Mutating an antibody Fv against a DUF2188 domain-containing protein

The target was a DUF2188 domain-containing protein: MSEADTVQTWLVERSYDDRGLVTLVYATPDGERYVRREVAMNVLRRSPATAAREIEADTLEPTPESERERYAAEADRVRENNAPDDEI

The starting Fv, numbered sequentially along each chain, was: VH: EVQLVQSGAEVKKPGSSVKVSCKASGGTSSIRSISWVRQAPGQGLEWMGVIFSSVDYTNYAQKFQGRVTITADESTSTAYMELSSLRSEDTAVYYCARRDGSIPALAYWGQGTLVTVSS VL: NFMLTQPHSVSESPGKTVTISCTRSSGSIGRYYLQWYQQRPGSAPTTVIYEGSKRASGVPDRFSGSIDSSSNSASLTISGLKTEDEADYYCQSDGNNIFDRVFGGGTKLTVL

The predicted pose of the binder on its target:
């Protein structure tokens, strides 16, 4: 198996707090695996989030069971309304 | 609990500028993020813009782009909103408001500052 | 760009139930945070509902919020109306840029 395999993931959650830190969650289309990143708003202005990201499979975490259906549904919605490199 | 106290009412002539202050106190006295919302007499709420002081980020509603400047001074826990090229339709109560952490609602509001623009 | 449309006014008798609507003109209303604020005359707004259906601290459980995806609208429902509920009510949601906020036009609630 390739150690550099990547998986296409889709932005399924975006929130921010009063410090100006944005939490981005990217999940696999089946909602089974995800990654969470925290990014400052001024960084996102310079480098906007895209609808999809190619993520190394080893870095993805199992999605909590309670979130899998929701993440899968949201990944479908994002994919249906956006090209992968669309800024959102 | 956080409290936001604004500067007093102002009367301005068309074509001039106004600068309204908003001082945060209580709880964490950091201003963190401050939004500005105005309300003309008998009218609804209108969002103007926001500053996130920790990350030096500002964003303005398109309607006010080029006329509004929002700044912050963390040393005094004070945010400012400056609106230039004033017109009679800018007569309104101007509010500052802040979120509470990750909750998306504007939880804390200042008392409002009446700005009257009279010809 | 989008708008949030609310009825200009609603009225109902004490003890009854009223529902205030908020319709989003574009974008799915369920994709964005949605808040409800109460504003009494001469006062700043206060939060009633956040994230569509969650009550702010201290808000009685007779206030409730809901989202209806089929009509692309949100509702604030107030049961057991009291005269103190007489106020202006605003919905508020985010644009595609989650840092932009948009308010509805507001609804004056009269309790007869």
């Amino acid at each position: 198996m390739s150690e550099a395999d990547t998986v296409q993931t889709w932005l399924v959650e975006r929130s921010y707090d009063d410090r100006g830190l944005v939490t981005l969650v990217y999940a696999t289309p089946d909602g089974e695996r995800y990654v969470r990143r925290e990014v400052a708003m001024n960084v996102l202005r310079r480098s906007p989030a895209t609808a999809a990201r190619e993520i190394e499979a080893d870095t993805l975490e199992p999605t909590p069971e309670s979130e899998r259906e929701r993440y899968a549904a949201e990944a479908d919605r994002v994919r249906e309304n956006n090209a992968p490199d669309d800024e959102i | 609990e956080v409290q936001l106290v604004q500067s007093g009412a102002e009367v301005k002539k068309p074509g001039s500028s106004v600068k309204v202050s908003c001082k945060a106190s209580g709880g964490t006295s950091s201003i963190r993020s401050i939004s500005w919302v105005r309300q003309a007499p008998g009218q609804g709420l209108e969002w103007m813009g926001v500053i996130f002081s920790s990350v030096d980020y500002t964003n303005y509603a398109q309607k006010f782009q080029g006329r509004v400047t929002i700044t912050a001074d963390e040393s005094t826990s004070t945010a400012y909103m400056e609106l230039s090229s004033l017109r009679s339709e800018d007569t309104a109560v101007y509010y500052c408001a802040r979120r509470d952490g990750s909750i998306p609602a504007l939880a804390y509001w200042g008392q409002g500052t009446l700005v009257t623009v009279s010809s | 760009n989008f708008m949030l449309t609310q009825p200009h006014s609603v009225s109902e008798s004490p003890g009854k139930t009223v529902t205030i609507s908020c319709t989003r003109s574009s974008g799915s209303i369920g994709r964005y945070y949605l808040q409800w604020y109460q504003q009494r005359p001469g006062s700043a707004p206060t939060t009633v509902i956040y994230e569509g259906s969650k009550r702010a601290s201290g808000v009685p459980d007779r206030f409730s919020g809901s989202i209806d995806s089929s009509s692309n609208s949100a509702s604030l429902t107030i049961s057991g109306l009291k005269t103190e509920d007489e106020a202006d009510y605003y919905c508020q949601s985010d644009g595609n840029n989650i840092f932009d906020r948009v308010f509805g036009g507001g609804t004056k609630l009269t309790v007869l």

Nothing here was measured; the structures and the effects on binding are all computed predictions.

1. The first trial took the starting design as the reference and paired heavy Val55Pro in CDR-H2 with light Arg101Met in CDR-L3. The valine lay against target Gly20 and Ala40, its backbone hydrogen-bonded to Asn42, while the arginine only grazed target Tyr16. The pair was predicted to be damaging and was dropped. No reliable pose emerged, so contacts cannot explain the result. Proline restricts the backbone and lacks an amide hydrogen, which may have disturbed the bond to Asn42, but either mutation could have been responsible.

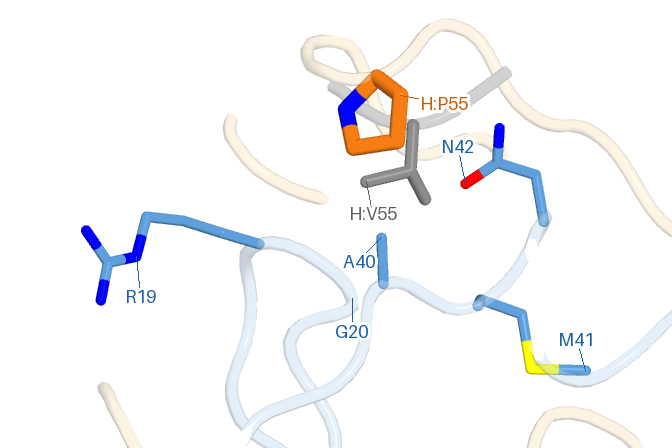
Heavy Val55Pro, with the old side chain gray, the new one orange, and target Arg19, Gly20, Ala40, Met41 and Asn42 blue. In every panel, a dashed line is a polar contact in that particular model; some don't hold up in repeat predictions, and the text doesn't count them.

2. Heavy Ala107Pro changed a CDR-H3 residue that had no persistent contact with the target. It was predicted to be tolerated, and the reference stayed as it was. Proline made no lasting contact either, which probably explains the indifference.

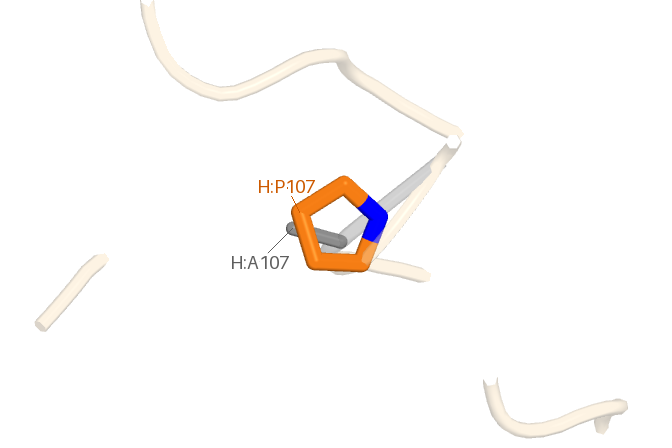
Heavy Ala107Pro, with no target residue near enough to be shown.

3. Heavy Gly101Lys put a long side chain on a CDR-H3 glycine whose backbone hydrogen-bonded to both the backbone and side chain of Asp18, in a target loop. Predicted affinity was essentially unchanged, and glycine was kept. Lysine rested against Asp18 without those bonds or a salt bridge, so the new packing may merely have offset what was lost.

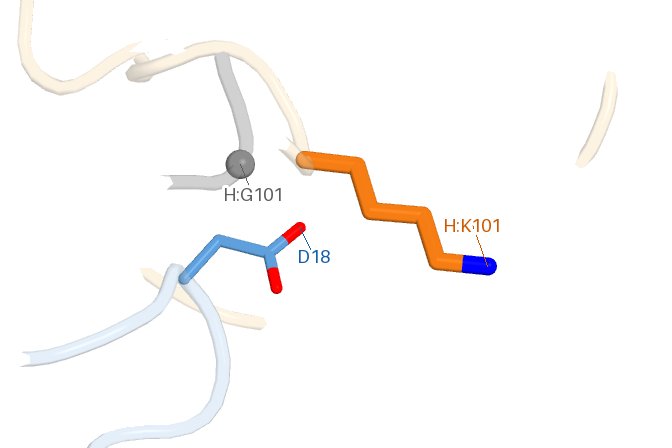
Heavy Gly101Lys beside target Asp18.

4. Heavy Arg32Asn, in CDR-H1, removed an arginine that lay against target Asp18 and Arg19 and formed a salt bridge with the aspartate. The mutation was predicted to be tolerated, but was not carried forward. Asparagine hardly reached Asp18, and heavy Gly101 lost a hydrogen bond to that residue, while heavy Ser54 gained one to the target Arg19 backbone. This salt bridge therefore seemed dispensable.

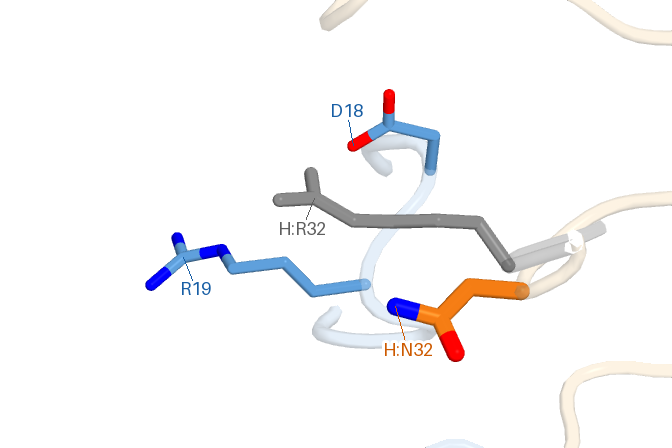
Heavy Arg32Asn with target Asp18 and Arg19.

5. Heavy Asn59Glu introduced an acid in CDR-H2, where asparagine just brushed Arg45 on a target helix. Predicted affinity stayed about level, and the reference stood. Glutamate formed a salt bridge with Arg45, but the attraction may have done little more than repay the cost of stripping water from the charges.

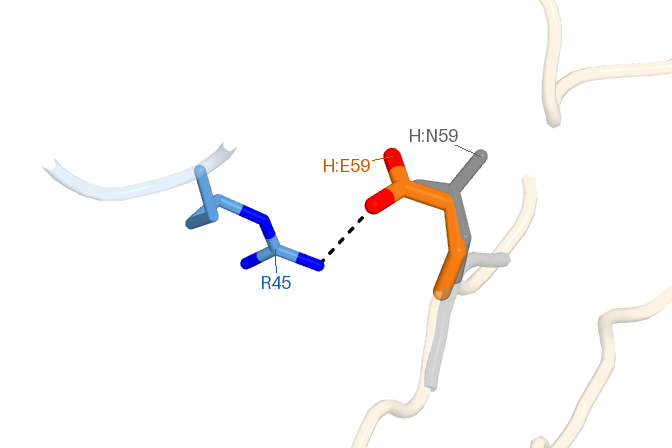
Heavy Asn59Glu next to target Arg45.

6. Light Ser28Tyr in CDR-L1 came with light Phe99Pro in CDR-L3. The serine had no regular partner on the target, whereas the phenylalanine touched Tyr16, Val22 and Met41. Together the mutations were expected to enhance affinity, and this design became the reference. Light Tyr28 lay against target Arg77, and light Pro99 retained the contacts with Tyr16 and Met41. Light Ile98 took over target Val22, and light Tyr33 reached Ser15. The added aromatic surface, a more compact and rigid CDR-L3, or both could have helped.

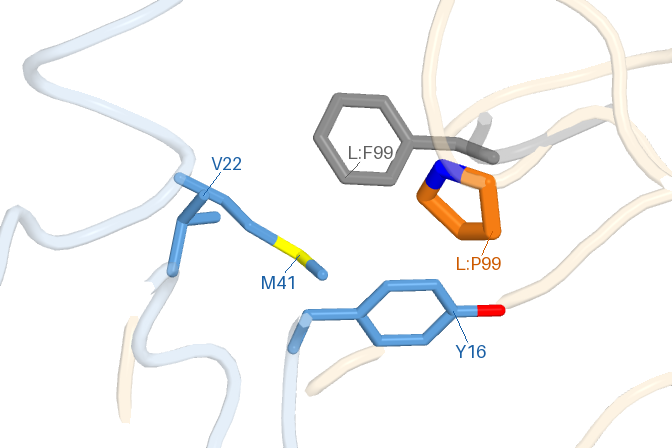
Light Phe99Pro among target Tyr16, Val22 and Met41.

7. Heavy Arg99Met replaced a CDR-H3 arginine that ran along target Tyr16, Asp17 and Asp18 and hydrogen-bonded to the Tyr16 backbone. Predicted affinity was higher, and methionine entered the reference. It covered the same residues without the hydrogen bond. Despite the nearby aspartates, this site apparently suited a flexible, nonpolar side chain, perhaps because a charged group is costly to bury.

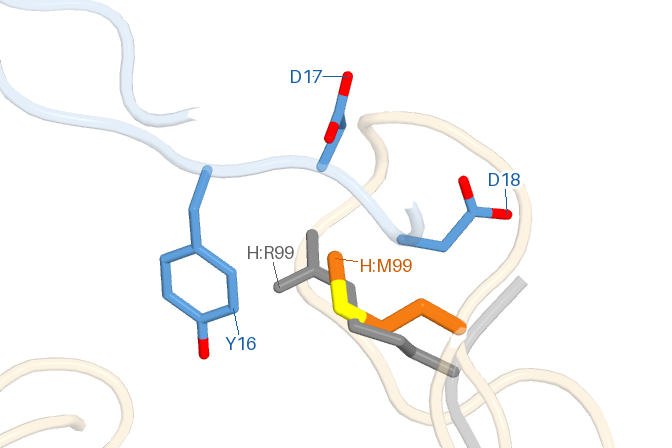
Heavy Arg99Met alongside target Tyr16, Asp17 and Asp18.

8. Light Asp94Met, in CDR-L3, took away a hydrogen-bonding partner of target Tyr16. The exchange was predicted to be tolerated, with no advantage, so aspartate remained. Methionine leaned on Tyr16 instead, and heavy Asn59 gained a hydrogen bond to target Arg45. Polar and nonpolar contact seemed roughly interchangeable here.

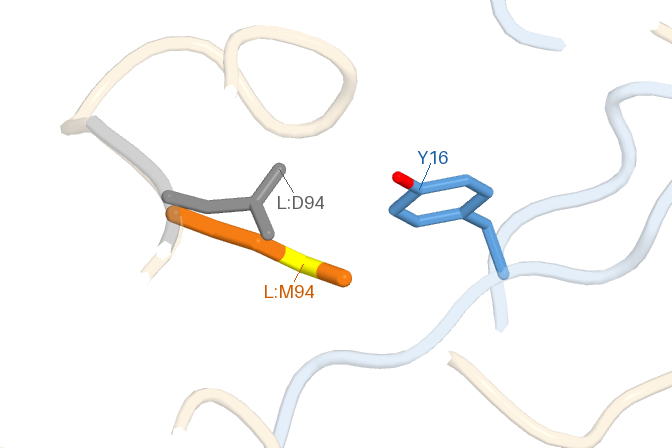
Light Asp94Met beside target Tyr16.

9. Heavy Tyr57Gln and light Tyr28Arg removed two aromatic rings, the first in CDR-H2 against target Met41 and Arg45, the second against Arg77. They were predicted to diminish binding, and neither was kept. Heavy Gln57 held on to Met41 alone, and light Arg28 found no stable contact, possibly repelled by Arg77. Lost packing was the likely cause, though the blame could not be divided between the sites.

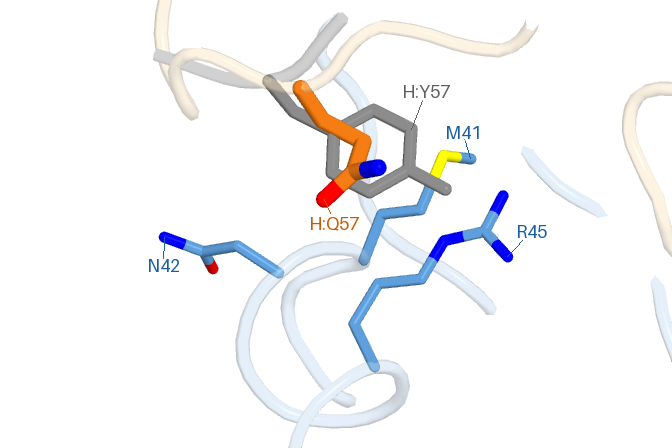
Heavy Tyr57Gln with target Met41, Asn42 and Arg45.

10. Heavy Tyr57Gly was combined with heavy Arg98Tyr in CDR-H3. In the reference, Tyr57 covered target Met41 and Arg45, and Arg98 formed a salt bridge with target Asp18. Predicted affinity was lower, leaving the reference in place. Gly57 scarcely met Met41, and Tyr98 did not engage the target. Heavy Val55 also lost its backbone bond to target Asn42, and heavy Asp100 came close to the like-charged Asp18. Poorer packing on the helix and a worse charge balance at the loop may both have contributed.

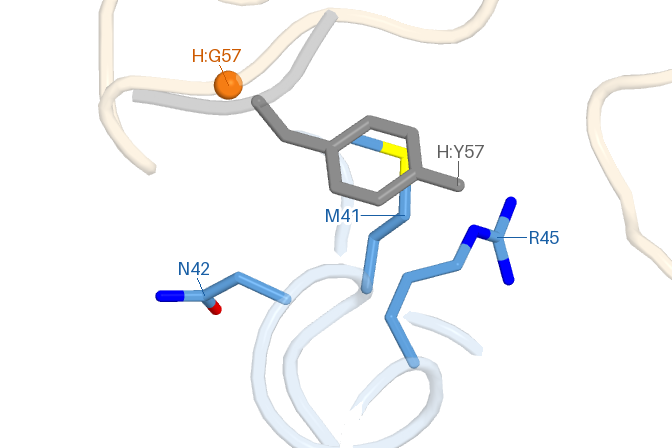
Heavy Tyr57Gly opposite target Met41, Asn42 and Arg45.

11. Heavy Arg32Tyr was tried with light Gly30Arg in CDR-L1. The heavy-chain arginine touched target Arg19 and paired with Asp18; the glycine had no consistent contact. This combination was predicted to be advantageous and became the reference. Heavy Tyr32 sat against Asp18, while light Arg30 had no settled target partner. Light Tyr33 now packed against target Tyr16 and hydrogen-bonded to its backbone, as light Arg101 gave up a bond to that residue. The gain may have come from this wider adjustment, and it could not be assigned to either mutation alone.

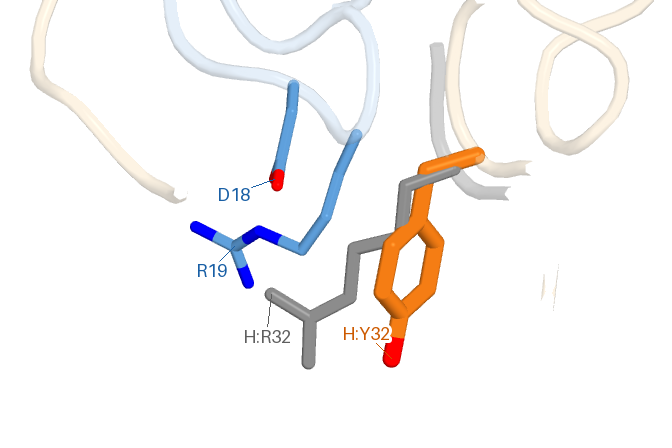
Heavy Arg32Tyr near target Asp18 and Arg19.

12. Heavy Tyr57Ala and heavy Met99Leu came next. By now the tyrosine contacted target Met41, Asn42 and Arg45, with a hydrogen bond to the last, and the methionine spanned Tyr16 to Asp18. Predicted affinity was far lower, and both mutations were discarded. Ala57 touched only Met41, and Leu99 missed Asp17. Light Tyr33 and Asp94 also lost their hydrogen bonds to target Tyr16, and light Ile98 left Val22. Removing the ring while introducing a branched side chain probably unsettled the fit of both chains.

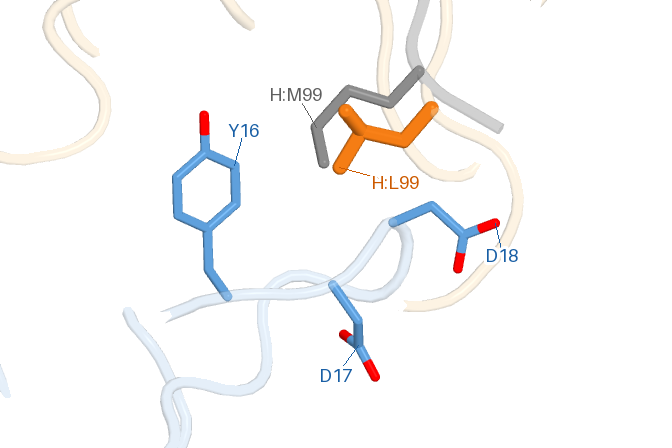
Heavy Met99Leu with target Tyr16, Asp17 and Asp18.

13. Heavy Met99His, on its own, replaced the methionine lying along target Tyr16, Asp17 and Asp18. It was expected to reduce affinity, so methionine stayed. Histidine reached the same residues, but heavy Ser33 lost contact with Asp18, heavy Asp100 approached that acid, and light Arg101 replaced light Asp94 in bonding to Tyr16. A rigid, polar ring seemed to fit less well, consistent with the earlier preference for methionine over arginine.

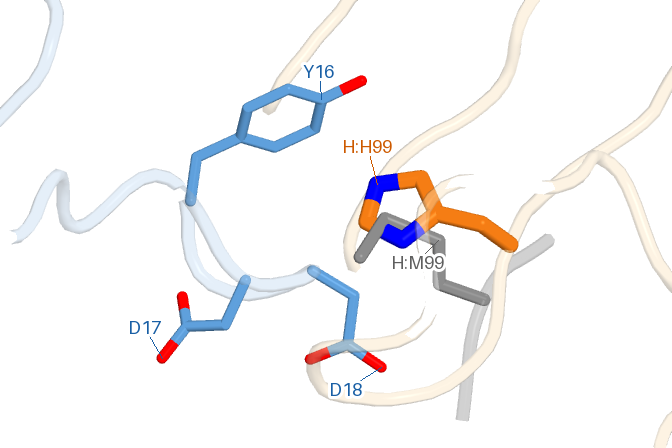
Heavy Met99His against target Tyr16, Asp17 and Asp18.

14. Heavy Ser54Glu in CDR-H2 accompanied light Arg31Tyr in CDR-L1. The serine hydrogen-bonded to the target Arg19 backbone, and the arginine skimmed Glu74 and Val78 on a target helix. The pair was predicted to be damaging and was set aside. Heavy Glu54 touched Arg19 but lost the bond, while light Tyr31 lay on target Arg77 and hydrogen-bonded to its backbone and to Asn81. These additions apparently failed to make up for the missing serine bond, the shift toward negative charge, or both.

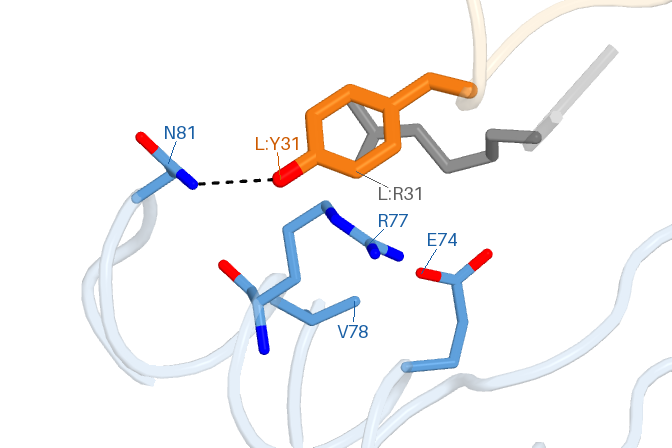
Light Arg31Tyr with target Glu74, Arg77, Val78 and Asn81.

15. Light Arg31Gly removed the same arginine, with its glancing contacts to target Glu74 and Val78, and changed nothing else. It was predicted to diminish binding and was not adopted. Glycine made no sustained contact. The loss of such faint contacts hardly explains the outcome; longer-range attraction to Glu74 may have mattered, or glycine may have loosened CDR-L1.

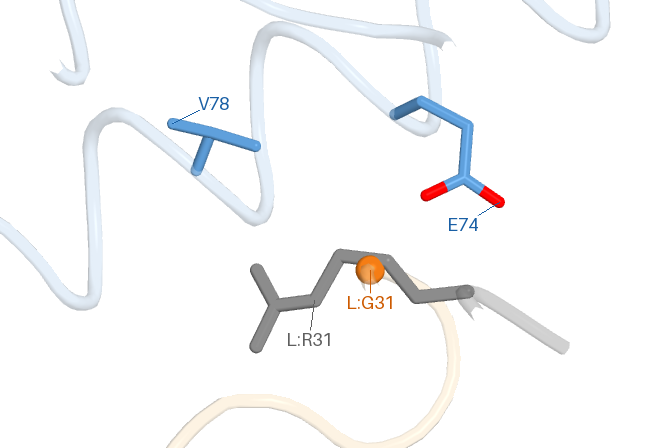
Light Arg31Gly near target Glu74 and Val78.

The best design was the reference established in trial 11, carrying heavy Arg32Tyr and Arg99Met with light Ser28Tyr, Gly30Arg and Phe99Pro. Its interface was modelled with confidence, and its predicted affinity was far higher than that of the starting Fv.

Its sequence was: VH: EVQLVQSGAEVKKPGSSVKVSCKASGGTSSIYSISWVRQAPGQGLEWMGVIFSSVDYTNYAQKFQGRVTITADESTSTAYMELSSLRSEDTAVYYCARMDGSIPALAYWGQGTLVTVSS VL: NFMLTQPHSVSESPGKTVTISCTRSSGYIRRYYLQWYQQRPGSAPTTVIYEGSKRASGVPDRFSGSIDSSSNSASLTISGLKTEDEADYYCQSDGNNIPDRVFGGGTKLTVL

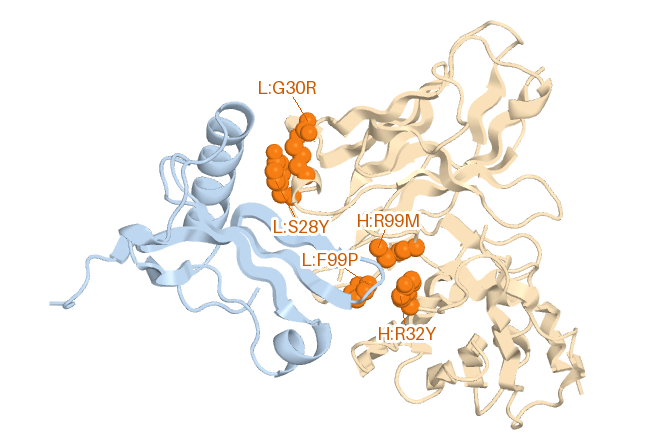
The final complex, with the target pale blue, the Fv pale orange and the side chains that differ from the start as orange spheres.

The predictions favored a binder that enclosed target Tyr16 to Asp18. Flexible, nonpolar methionine at heavy 99 did better there than arginine or histidine. Heavy Phe52 and light Tyr33, Ile98 and Pro99 surrounded Tyr16, while Asp18 met a salt bridge from heavy Arg98, backbone bonds from heavy Gly101 and packing from heavy Tyr32 and Ser33. On the target helices, the favored designs placed tyrosines at heavy 57, against Met41 and Arg45, and at light 28, against Arg77, although the evidence for both came from paired mutations. They also kept arginine at light 31 despite its sparse contacts.

The predictions argued against shrinking heavy Tyr57 or removing light Arg31 and, less directly, against proline at heavy 55, glutamate at heavy 54, tyrosine at heavy 98 and leucine at heavy 99. Adding a complementary charge at heavy 59 or 101 brought no predicted gain. Overall, they favored close aromatic and nonpolar packing, with the backbone hydrogen bonds of CDR-H2 left intact.